# Reading a minibinder interface on a gp16 family protein

The surface this binder covers is mostly helical, with aromatic, aliphatic and charged side chains lying close together. It belongs to a gp16 family protein from Neisseriaceae, and the sequence shown may be a single domain. The binder is a 66-residue minibinder with two helices.

Target: MNKHNRNSMIAKIKIGQQQLCIEDSAYRALLVRLTGKSTCTQMNQDELECVIREMCRLGFKPTKPKRYAKPNHRKSNTVMMDKVAALLADNKLPWNYAHKLAKHMFGVDRVQWLNDWHLHKLIAALQIHADRIYEEHEPCHSKV

Starting binder: SEEIFDEAFDKTMEKHRPAFASLMQDMKEMEQGNSKLTEEELDRKNAKVLSSFAKDFIEAMREARQ

Predicted complex (target, then binder):
């Protein structure tokens, strides 16, 4: 049972109103049309879900709940690959370093072939070089 | 220069192979849902292993450029 689910849903609807740029009067009309109620505080969970679903149909793109641990999912390799490139550049390391790590850690010959979970672990490993512990070199080395 | 890089990497990896093997086993167990570690504990182990590897690799590169 999610005791905080109701407040989380209300906050999500408010973000949806802002994201969709819905004027207050149109927002109120939407709420009344969907539920018969002009405020979210009067709604039960089913009614709040109805409002969220309609906002998603209108183009609202909700994010995951705040309490999720890591967004380690299958969204886009481009974002994580850009992060790898930046970390390699900061540490003056060639892409071959990352490829060799991927091969030895996960048995995958190329970084871009890693699944999201493994790629996240590789990024964390490269992040250590970007942190100050090993600051014996300048981050302005070759890139791919 | 690329041969020097590969040699330093491979030599350093052989030194750290037991630590990497242990880390790899923990990662496999977590993927299977059988892990004794939390993800936070695994991330700390990952950081420790890779920090030690990186330190030795940087030293190996410095020696090879000598």
């Amino acid at each position: 049972m999610n005791k905080h689910n109701r407040n989380s849903m209300i906050a999500k609807i408010k973000i949806g109103q802002q994201q969709l740029c819905i004027e207050d009067s149109a927002y109120r009309a939407l709420l009344v049309r969907l539920t018969g109620k002009s405020t979210c505080t009067q709604m039960n969970q089913d009614e709040l879900e109805c409002v969220i679903r309609e906002m998603c149909r209108l183009g609202f793109k909700p994010t995951k709940p705040k309490r999720y641990a890591k967004p380690n999912h299958r969204k886009s390799n481009t974002v994580m690959m850009d992060k790898v490139a930046a970390l390699l550049a900061d540490n003056k390391l060639p892409w071959n370093y990352a490829h060799k790590l991927a091969k030895h850690m996960f048995g995958v010959d190329r970084v871009q072939w890693l699944n999201d979970w493994h790629l996240h672990k590789l990024i964390a490993a490269l992040q250590i070089h970007a942190d100050r512990i090993y600051e014996e070199h300048e981050p302005c080395h070759s890139k791919v | 220069s690329e041969e020097i890089f590969d040699e330093a990497f491979d030599k350093t990896m052989e030194k750290h192979r037991p630590a990497f093997a242990s880390l790899m086993q923990d990662m496999k167990e977590m993927e299977q849902g059988n892990s004794k570690l939390t993800e936070e504990e695994l991330d700390r182990k990952n950081a420790k292993v890779l920090s030690s590897f990186a330190k030795d690799f940087i030293e190996a590169m410095r020696e090879a450029r000598q």

Every structure and binding verdict here comes from computation rather than experiment. Each trial alters the baseline, meaning the best design so far, and is compared with it. Residues numbered up to 66 are the binder's, and those numbered above 90 are the target's.

## Trial 1

How does Met13Leu/Arg62Met fare against the target, compared with the baseline?

Result: About equally, by prediction, so the baseline stands. On helix 1, leucine rests against target His104 as methionine did, suggesting that either nonpolar side chain serves. Position 62, on helix 2, makes no lasting contact with the target before or after.

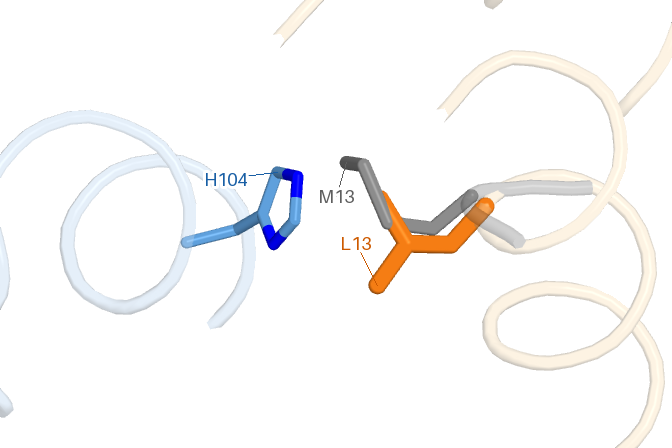
Met13Leu beside target His104, with the old side chain gray, the new one orange and target residues blue. Only one of the repeated predictions is pictured each time, with dashes for its possible hydrogen bonds; a bond that most other predictions lack is treated as absent in the text.

## Trial 2

What does Phe20Trp/Asp43Glu do to recognition of the target?

Result: Predicted recognition suffers, and both changes are dropped. On helix 1, Phe20 touches target Met105, while the larger tryptophan also reaches Leu101 and His104. On helix 2, Glu43 keeps the aspartate's salt bridge to target Lys121. However, binder Asn46, Leu50 and Phe53 each lose a contact, even as others form elsewhere. The extra bulk or length may unsettle helix 2, but neither change is tested alone.

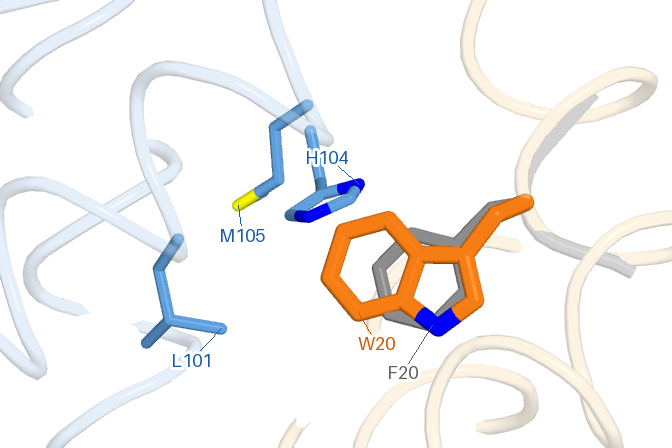
Phe20Trp with target Leu101, His104 and Met105.

## Trial 3

Does Phe5Met/Met27Leu strengthen, weaken or preserve binding?

Result: It preserves binding, by this estimate, and the baseline stays. Near the start of helix 1, Phe5 lies against target Pro94 and Tyr97; methionine turns to Asn96 and Lys100 instead. Farther along, Leu27 keeps the methionine's contacts with target Phe106, Trp117 and Lys121, a plausible exchange between similarly sized nonpolar residues.

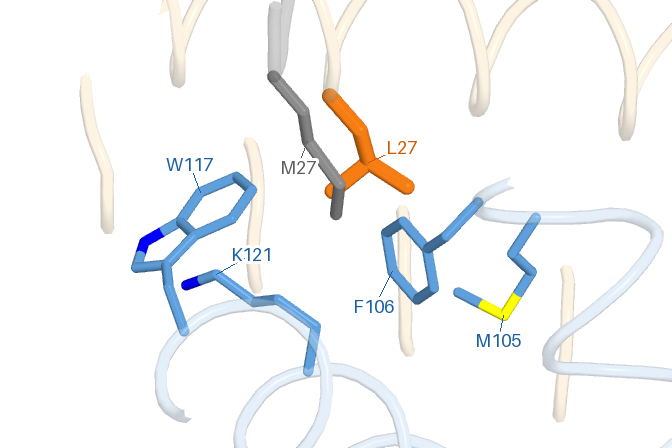
Met27Leu with target Met105, Phe106, Trp117 and Lys121.

## Trial 4

Does Phe9Ser/Glu39Phe show enhanced affinity over the baseline?

Result: No, predicted affinity is greatly diminished, and the pair is discarded. The variant cannot be placed reliably on the target. In the baseline, Phe9 on helix 1 nestles among target Tyr97, Lys100, Leu101 and His104, while Glu39 on helix 2 hydrogen-bonds to Trp117 and pairs with Lys121. Serine lacks the ring's bulk and phenylalanine lacks the carboxylate, so either could be responsible.

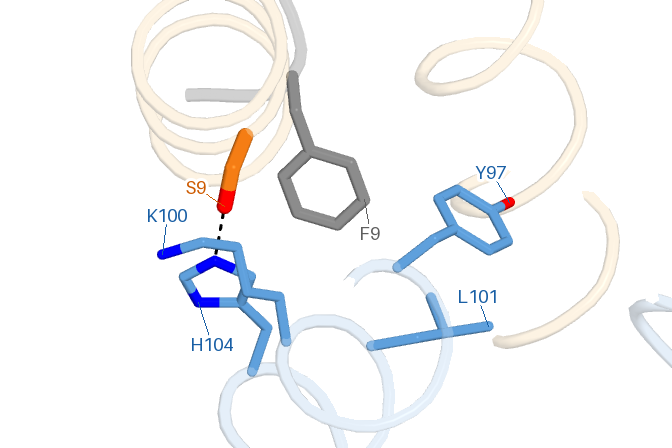
Phe9Ser with target Tyr97, Lys100, Leu101 and His104.

## Trial 5

Is the effect of Phe53Asn on affinity enhancing, neutral or detrimental?

Result: Detrimental, in the model, so Phe53 stays. Its ring on helix 2 lies against target Tyr97, which the smaller, polar asparagine only grazes. Binder Phe9 also loses touch with target His104. The likely cost is reduced nonpolar cover around the tyrosine.

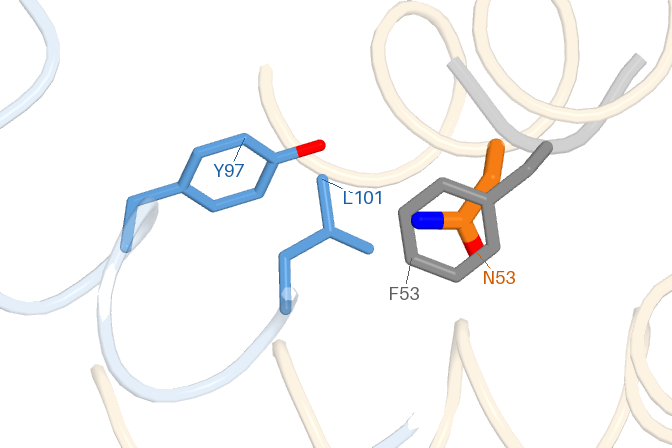
Phe53Asn with target Tyr97 and Leu101.

## Trial 6

Would swapping in Asn46Leu be an upgrade for binding?

Result: Yes, a predicted upgrade, and it becomes the baseline. Asn46 on helix 2 hydrogen-bonds to the backbone of target Lys121; leucine gives up that bond and leans against the same residue. Burying an amide means stripping away its water, and one plausible reading is that the hydrogen bond did not repay that cost.

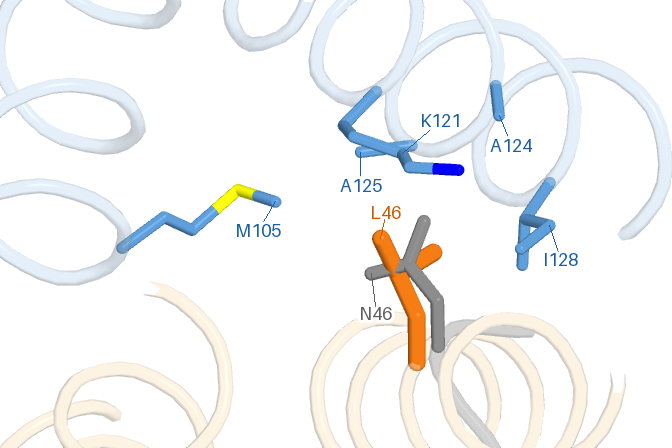
Asn46Leu with target Met105, Lys121, Ala124, Ala125 and Ile128.

## Trial 7

How does Asp43Leu/Arg62Ala fare relative to the baseline?

Result: It is predicted to fare far worse, and is set aside. Leu43 touches target Lys121, Ala124 and Ile128 but cannot form the aspartate's salt bridge to Lys121. Binder Glu39 also loses its hydrogen bond to target Trp117. Position 62 has no persistent target contact in either form, so the lost charge at 43 is the likelier cause, though this pair does not isolate it.

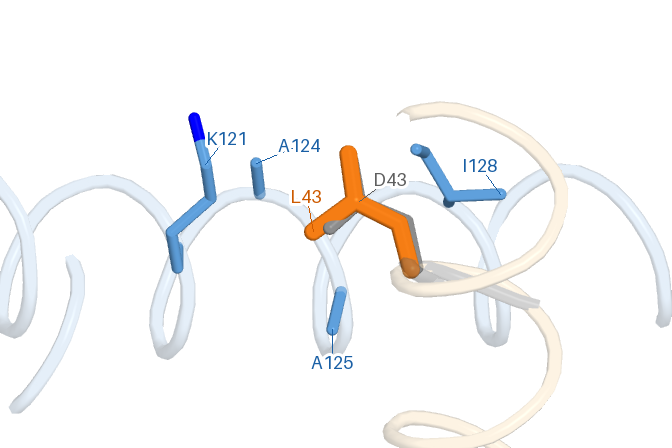
Asp43Leu with target Lys121, Ala124, Ala125 and Ile128, the old binder overlaid on the new pose.

## Trial 8

How does Met27Leu/Leu50Met affect recognition of the target?

Result: Modelled recognition improves, and both changes join the baseline. Leu27 keeps target Phe106 and Trp117 while trading Lys121 for Met105. On helix 2, Met50 retains the leucine's contacts with target Leu101 and Ala125 and extends to Ile128. Binder Glu31 gains a hydrogen bond to target Asn115. Methionine's flexible reach may suit this nonpolar patch, but the credit belongs to the pair.

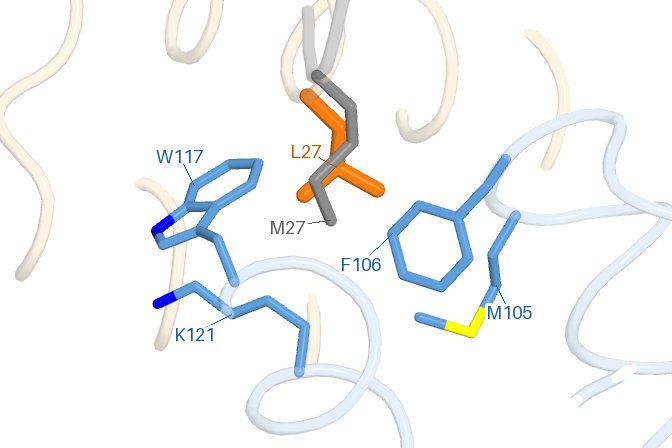
Met27Leu with target Met105, Phe106, Trp117 and Lys121.

## Trial 9

Is Phe5Glu/Phe53Leu expected to strengthen, weaken or preserve binding?

Result: It is expected to preserve binding, leaving the baseline as it is. Glu5 keeps target Pro94, gives up the ring's contacts with Leu93 and Tyr97, and hydrogen-bonds to Asn96. Leu53 still meets target Tyr97. Alongside trial 5, this suggests that position 53 needs nonpolar bulk more than an aromatic ring.

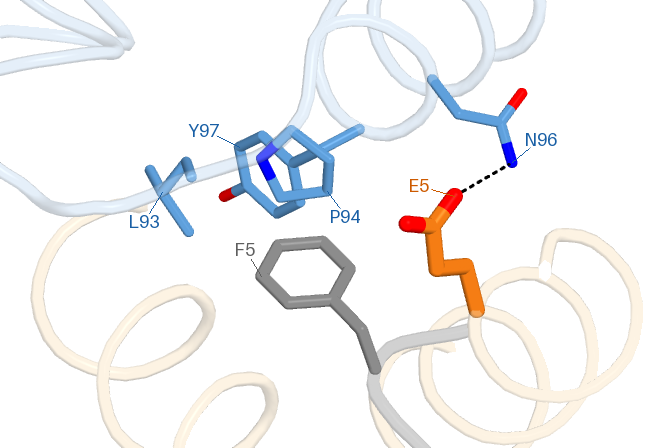
Phe5Glu with target Leu93, Pro94, Asn96 and Tyr97.

## Trial 10

Does Lys55Trp raise affinity above the baseline's?

Result: No, computed affinity is comparable, and Lys55 is kept. This helix 2 lysine lies against target Arg132, bringing positive charges together. Tryptophan keeps the contact and removes the like charge, which might be expected to help. The contacts do not explain why it brings no clear gain.

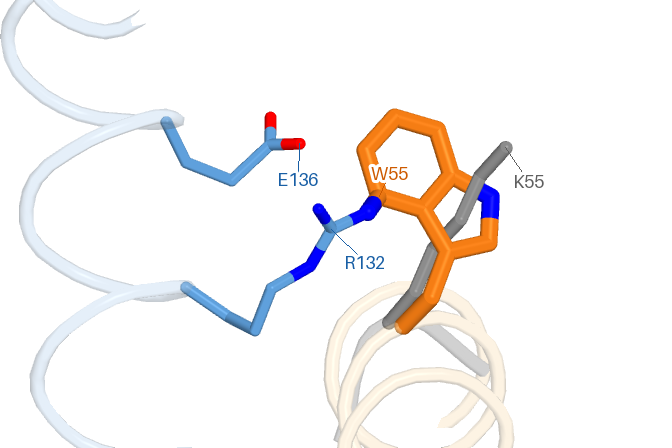
Lys55Trp with target Arg132 and Glu136.

## Trial 11

Should Phe9Trp/Leu42Tyr be classed as enhancing, neutral or detrimental?

Result: Neutral for predicted affinity, so neither change is adopted. In this baseline Phe9 touches target Tyr97 and Lys100; tryptophan adds Leu101 and His104. On helix 2, Tyr42 meets target Lys121 where leucine met Trp117. Meanwhile binder Asp6 loses its hydrogen bond to target Asn96, and binder Asp10 its salt bridge to Lys100. The gains and losses may cancel.

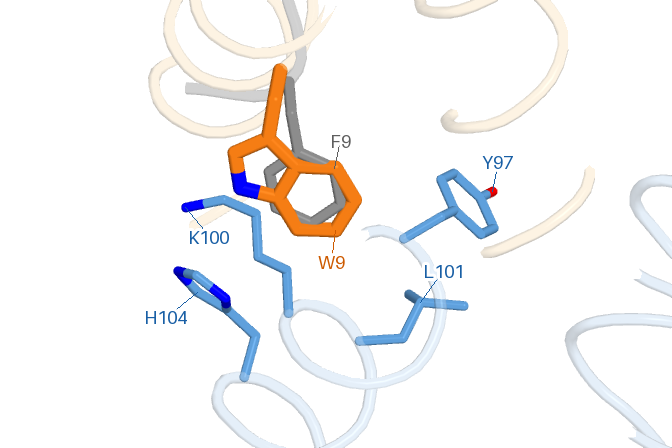
Phe9Trp with target Tyr97, Lys100, Leu101 and His104, the old binder overlaid on the new pose.

## Trial 12

Suppose Leu46Thr is swapped in: is that an upgrade?

Result: No, the prediction is more of a wash, and Leu46 remains. Leucine now sits against target Met105, Lys121 and Ala125, whereas threonine only brushes Met105 and Ile128. So much lost contact at no clear cost suggests that trial 6 may owe more to removing asparagine than to leucine's particular fit.

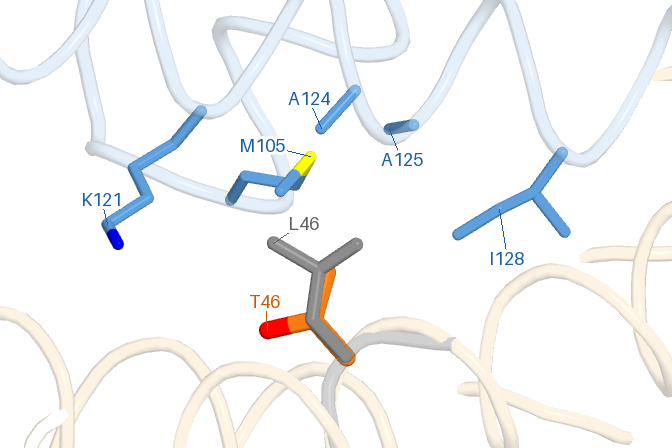
Leu46Thr with target Met105, Lys121, Ala124, Ala125 and Ile128.

## Trial 13

How does the Asp43Pro variant fare beside the baseline?

Result: Far worse, by prediction, and Asp43 stays. Proline loses the salt bridge to target Lys121 and makes no lasting contact in its place. Binder Glu39 also lets go of target Trp117 and Lys121. As in trial 7, removing the acid seems to disturb a polar network, although proline may also distort helix 2 because it lacks a backbone NH.

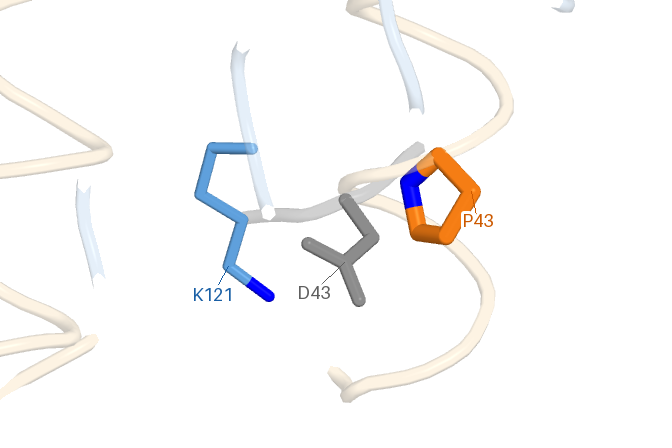
Asp43Pro beside target Lys121.

## Trial 14

What happens to recognition with Phe9Lys/Phe20Tyr?

Result: Predicted recognition suffers badly, and the baseline holds. No trustworthy bound arrangement emerges. Phe9 had rested against target Tyr97 and Lys100, and Phe20 against Leu101, His104 and Met105. Lysine could bring a positive charge near target Lys100, while tyrosine could push a hydroxyl into a largely nonpolar site. Their effects cannot be separated.

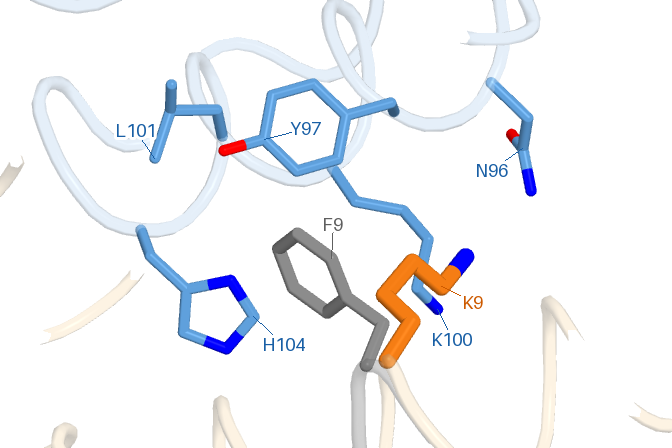
Phe9Lys with target Asn96, Tyr97, Lys100, Leu101 and His104, the variant overlaid on the earlier design's pose.

## Trial 15

Would Leu27Phe/Met30Gly strengthen, weaken or preserve binding?

Result: It would preserve binding, by this estimate, and is not carried forward. Phe27 keeps the leucine's contacts with target Met105, Phe106 and Trp117 and adds Lys121. About a turn along helix 1, glycine all but loses the hold that Met30 had on Trp117. The larger residue may make up for the smaller, or both positions may simply be tolerant.

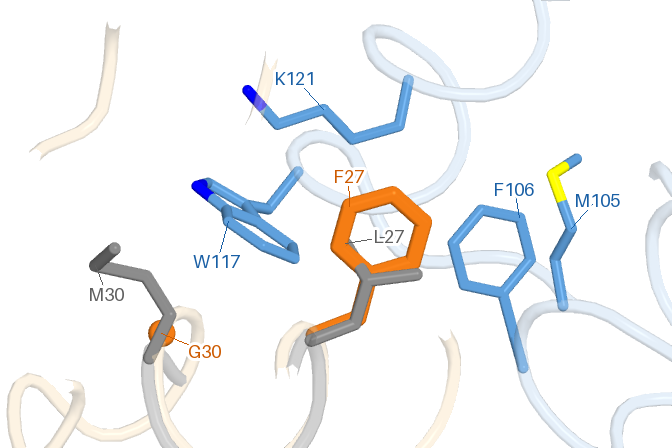
Leu27Phe/Met30Gly with target Met105, Phe106, Trp117 and Lys121.

## Trial 16

Does Phe20Ile/Ala47Leu bring enhanced affinity?

Result: No, modelled affinity is diminished, and both changes are dropped. Ile20 loses the ring's contacts with target Leu101, His104 and Met105. On helix 2, Ala47 only skims target Ile128, while leucine presses against Gln127 and Ile128. The binder shifts on the target, perhaps from the gap at 20, the added bulk at 47, or both.

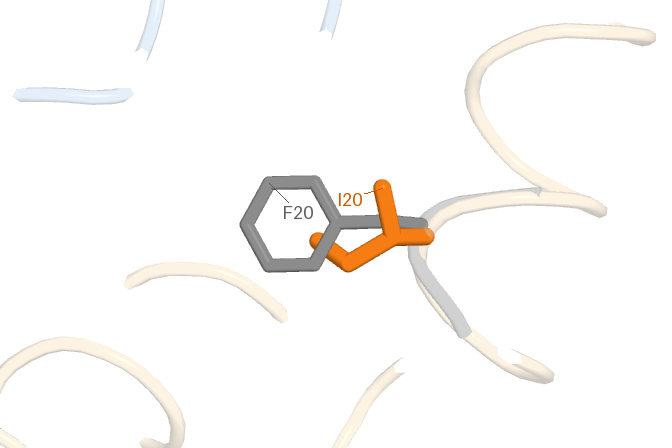
Phe20Ile, with the old binder overlaid on the new pose and no target residue near enough to draw.

## Trial 17

Is Ser51Asp/Ala54Ser enhancing, neutral or detrimental for affinity?

Result: Enhancing, by prediction, and the pair enters the baseline. On helix 2, Ser51 only lightly meets target Ile128 and Arg132, whereas aspartate forms a salt bridge with Arg132. Ser54 keeps the alanine's contacts with target His129 and Arg132 and adds a hydrogen bond to His129. Each appears to give a polar target residue a suitable partner, though neither is tested alone.

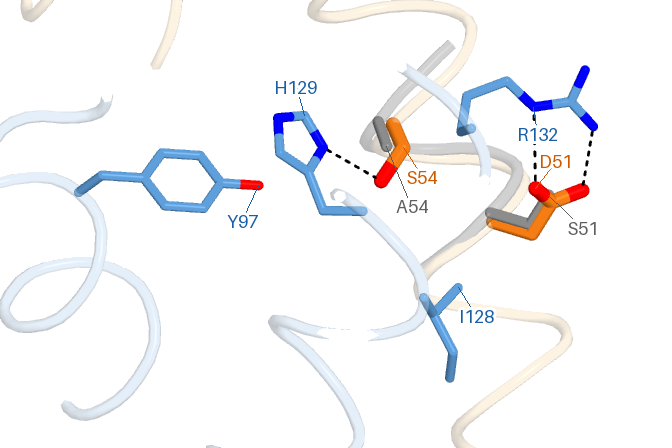
Ser51Asp/Ala54Ser with target Tyr97, Ile128, His129 and Arg132.

## What the target wants

The best design is the one from trial 17, carrying Met27Leu/Asn46Leu/Leu50Met/Ser51Asp/Ala54Ser. It is predicted to bind far better than the start, with a confidently modelled interface.

Final binder: SEEIFDEAFDKTMEKHRPAFASLMQDLKEMEQGNSKLTEEELDRKLAKVMDSFSKDFIEAMREARQ

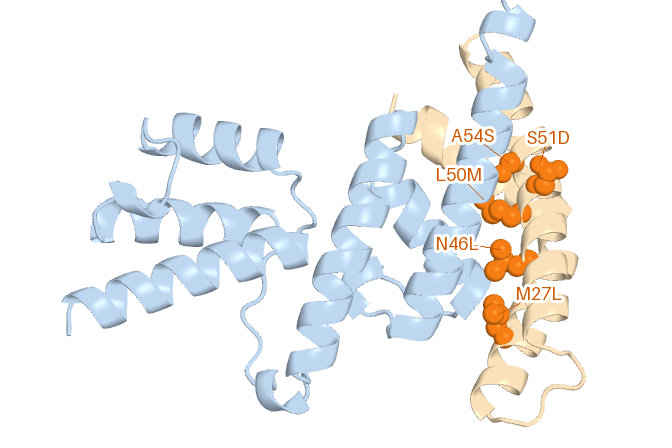
The final complex, with the target pale blue, the binder pale orange and side chains that differ from the start as orange spheres.

The predictions favor nonpolar cover over target Tyr97, Leu101, His104 and Met105: a large aromatic at binder position 9, phenylalanine at 20, and phenylalanine or leucine at 53. The evidence at 9 and 20 comes only from paired changes. They also favor a nonpolar residue at 27 against target Phe106 and Trp117, leucine or threonine over asparagine at 46, and methionine at 50, adopted together with Leu27.

Around this core, they favor acids facing the target's basic residues: binder Glu39 and Asp43 at Lys121, and Asp51 at Arg132, with Ser54 bonding to His129. In the final model, binder Asp10 also pairs with target Lys100, and binder Arg62 with target Glu136. Positions 5, 13, 30, 42 and 55 appear more forgiving.

The predictions argue against removing the acid at 43, placing polar or charged side chains at 9, putting asparagine at 53, and replacing Phe20. They also caution against adding bulk merely to touch more of the target, since the wider contacts of binder Trp20, Leu43 and Leu47 all occur in variants predicted to bind less well.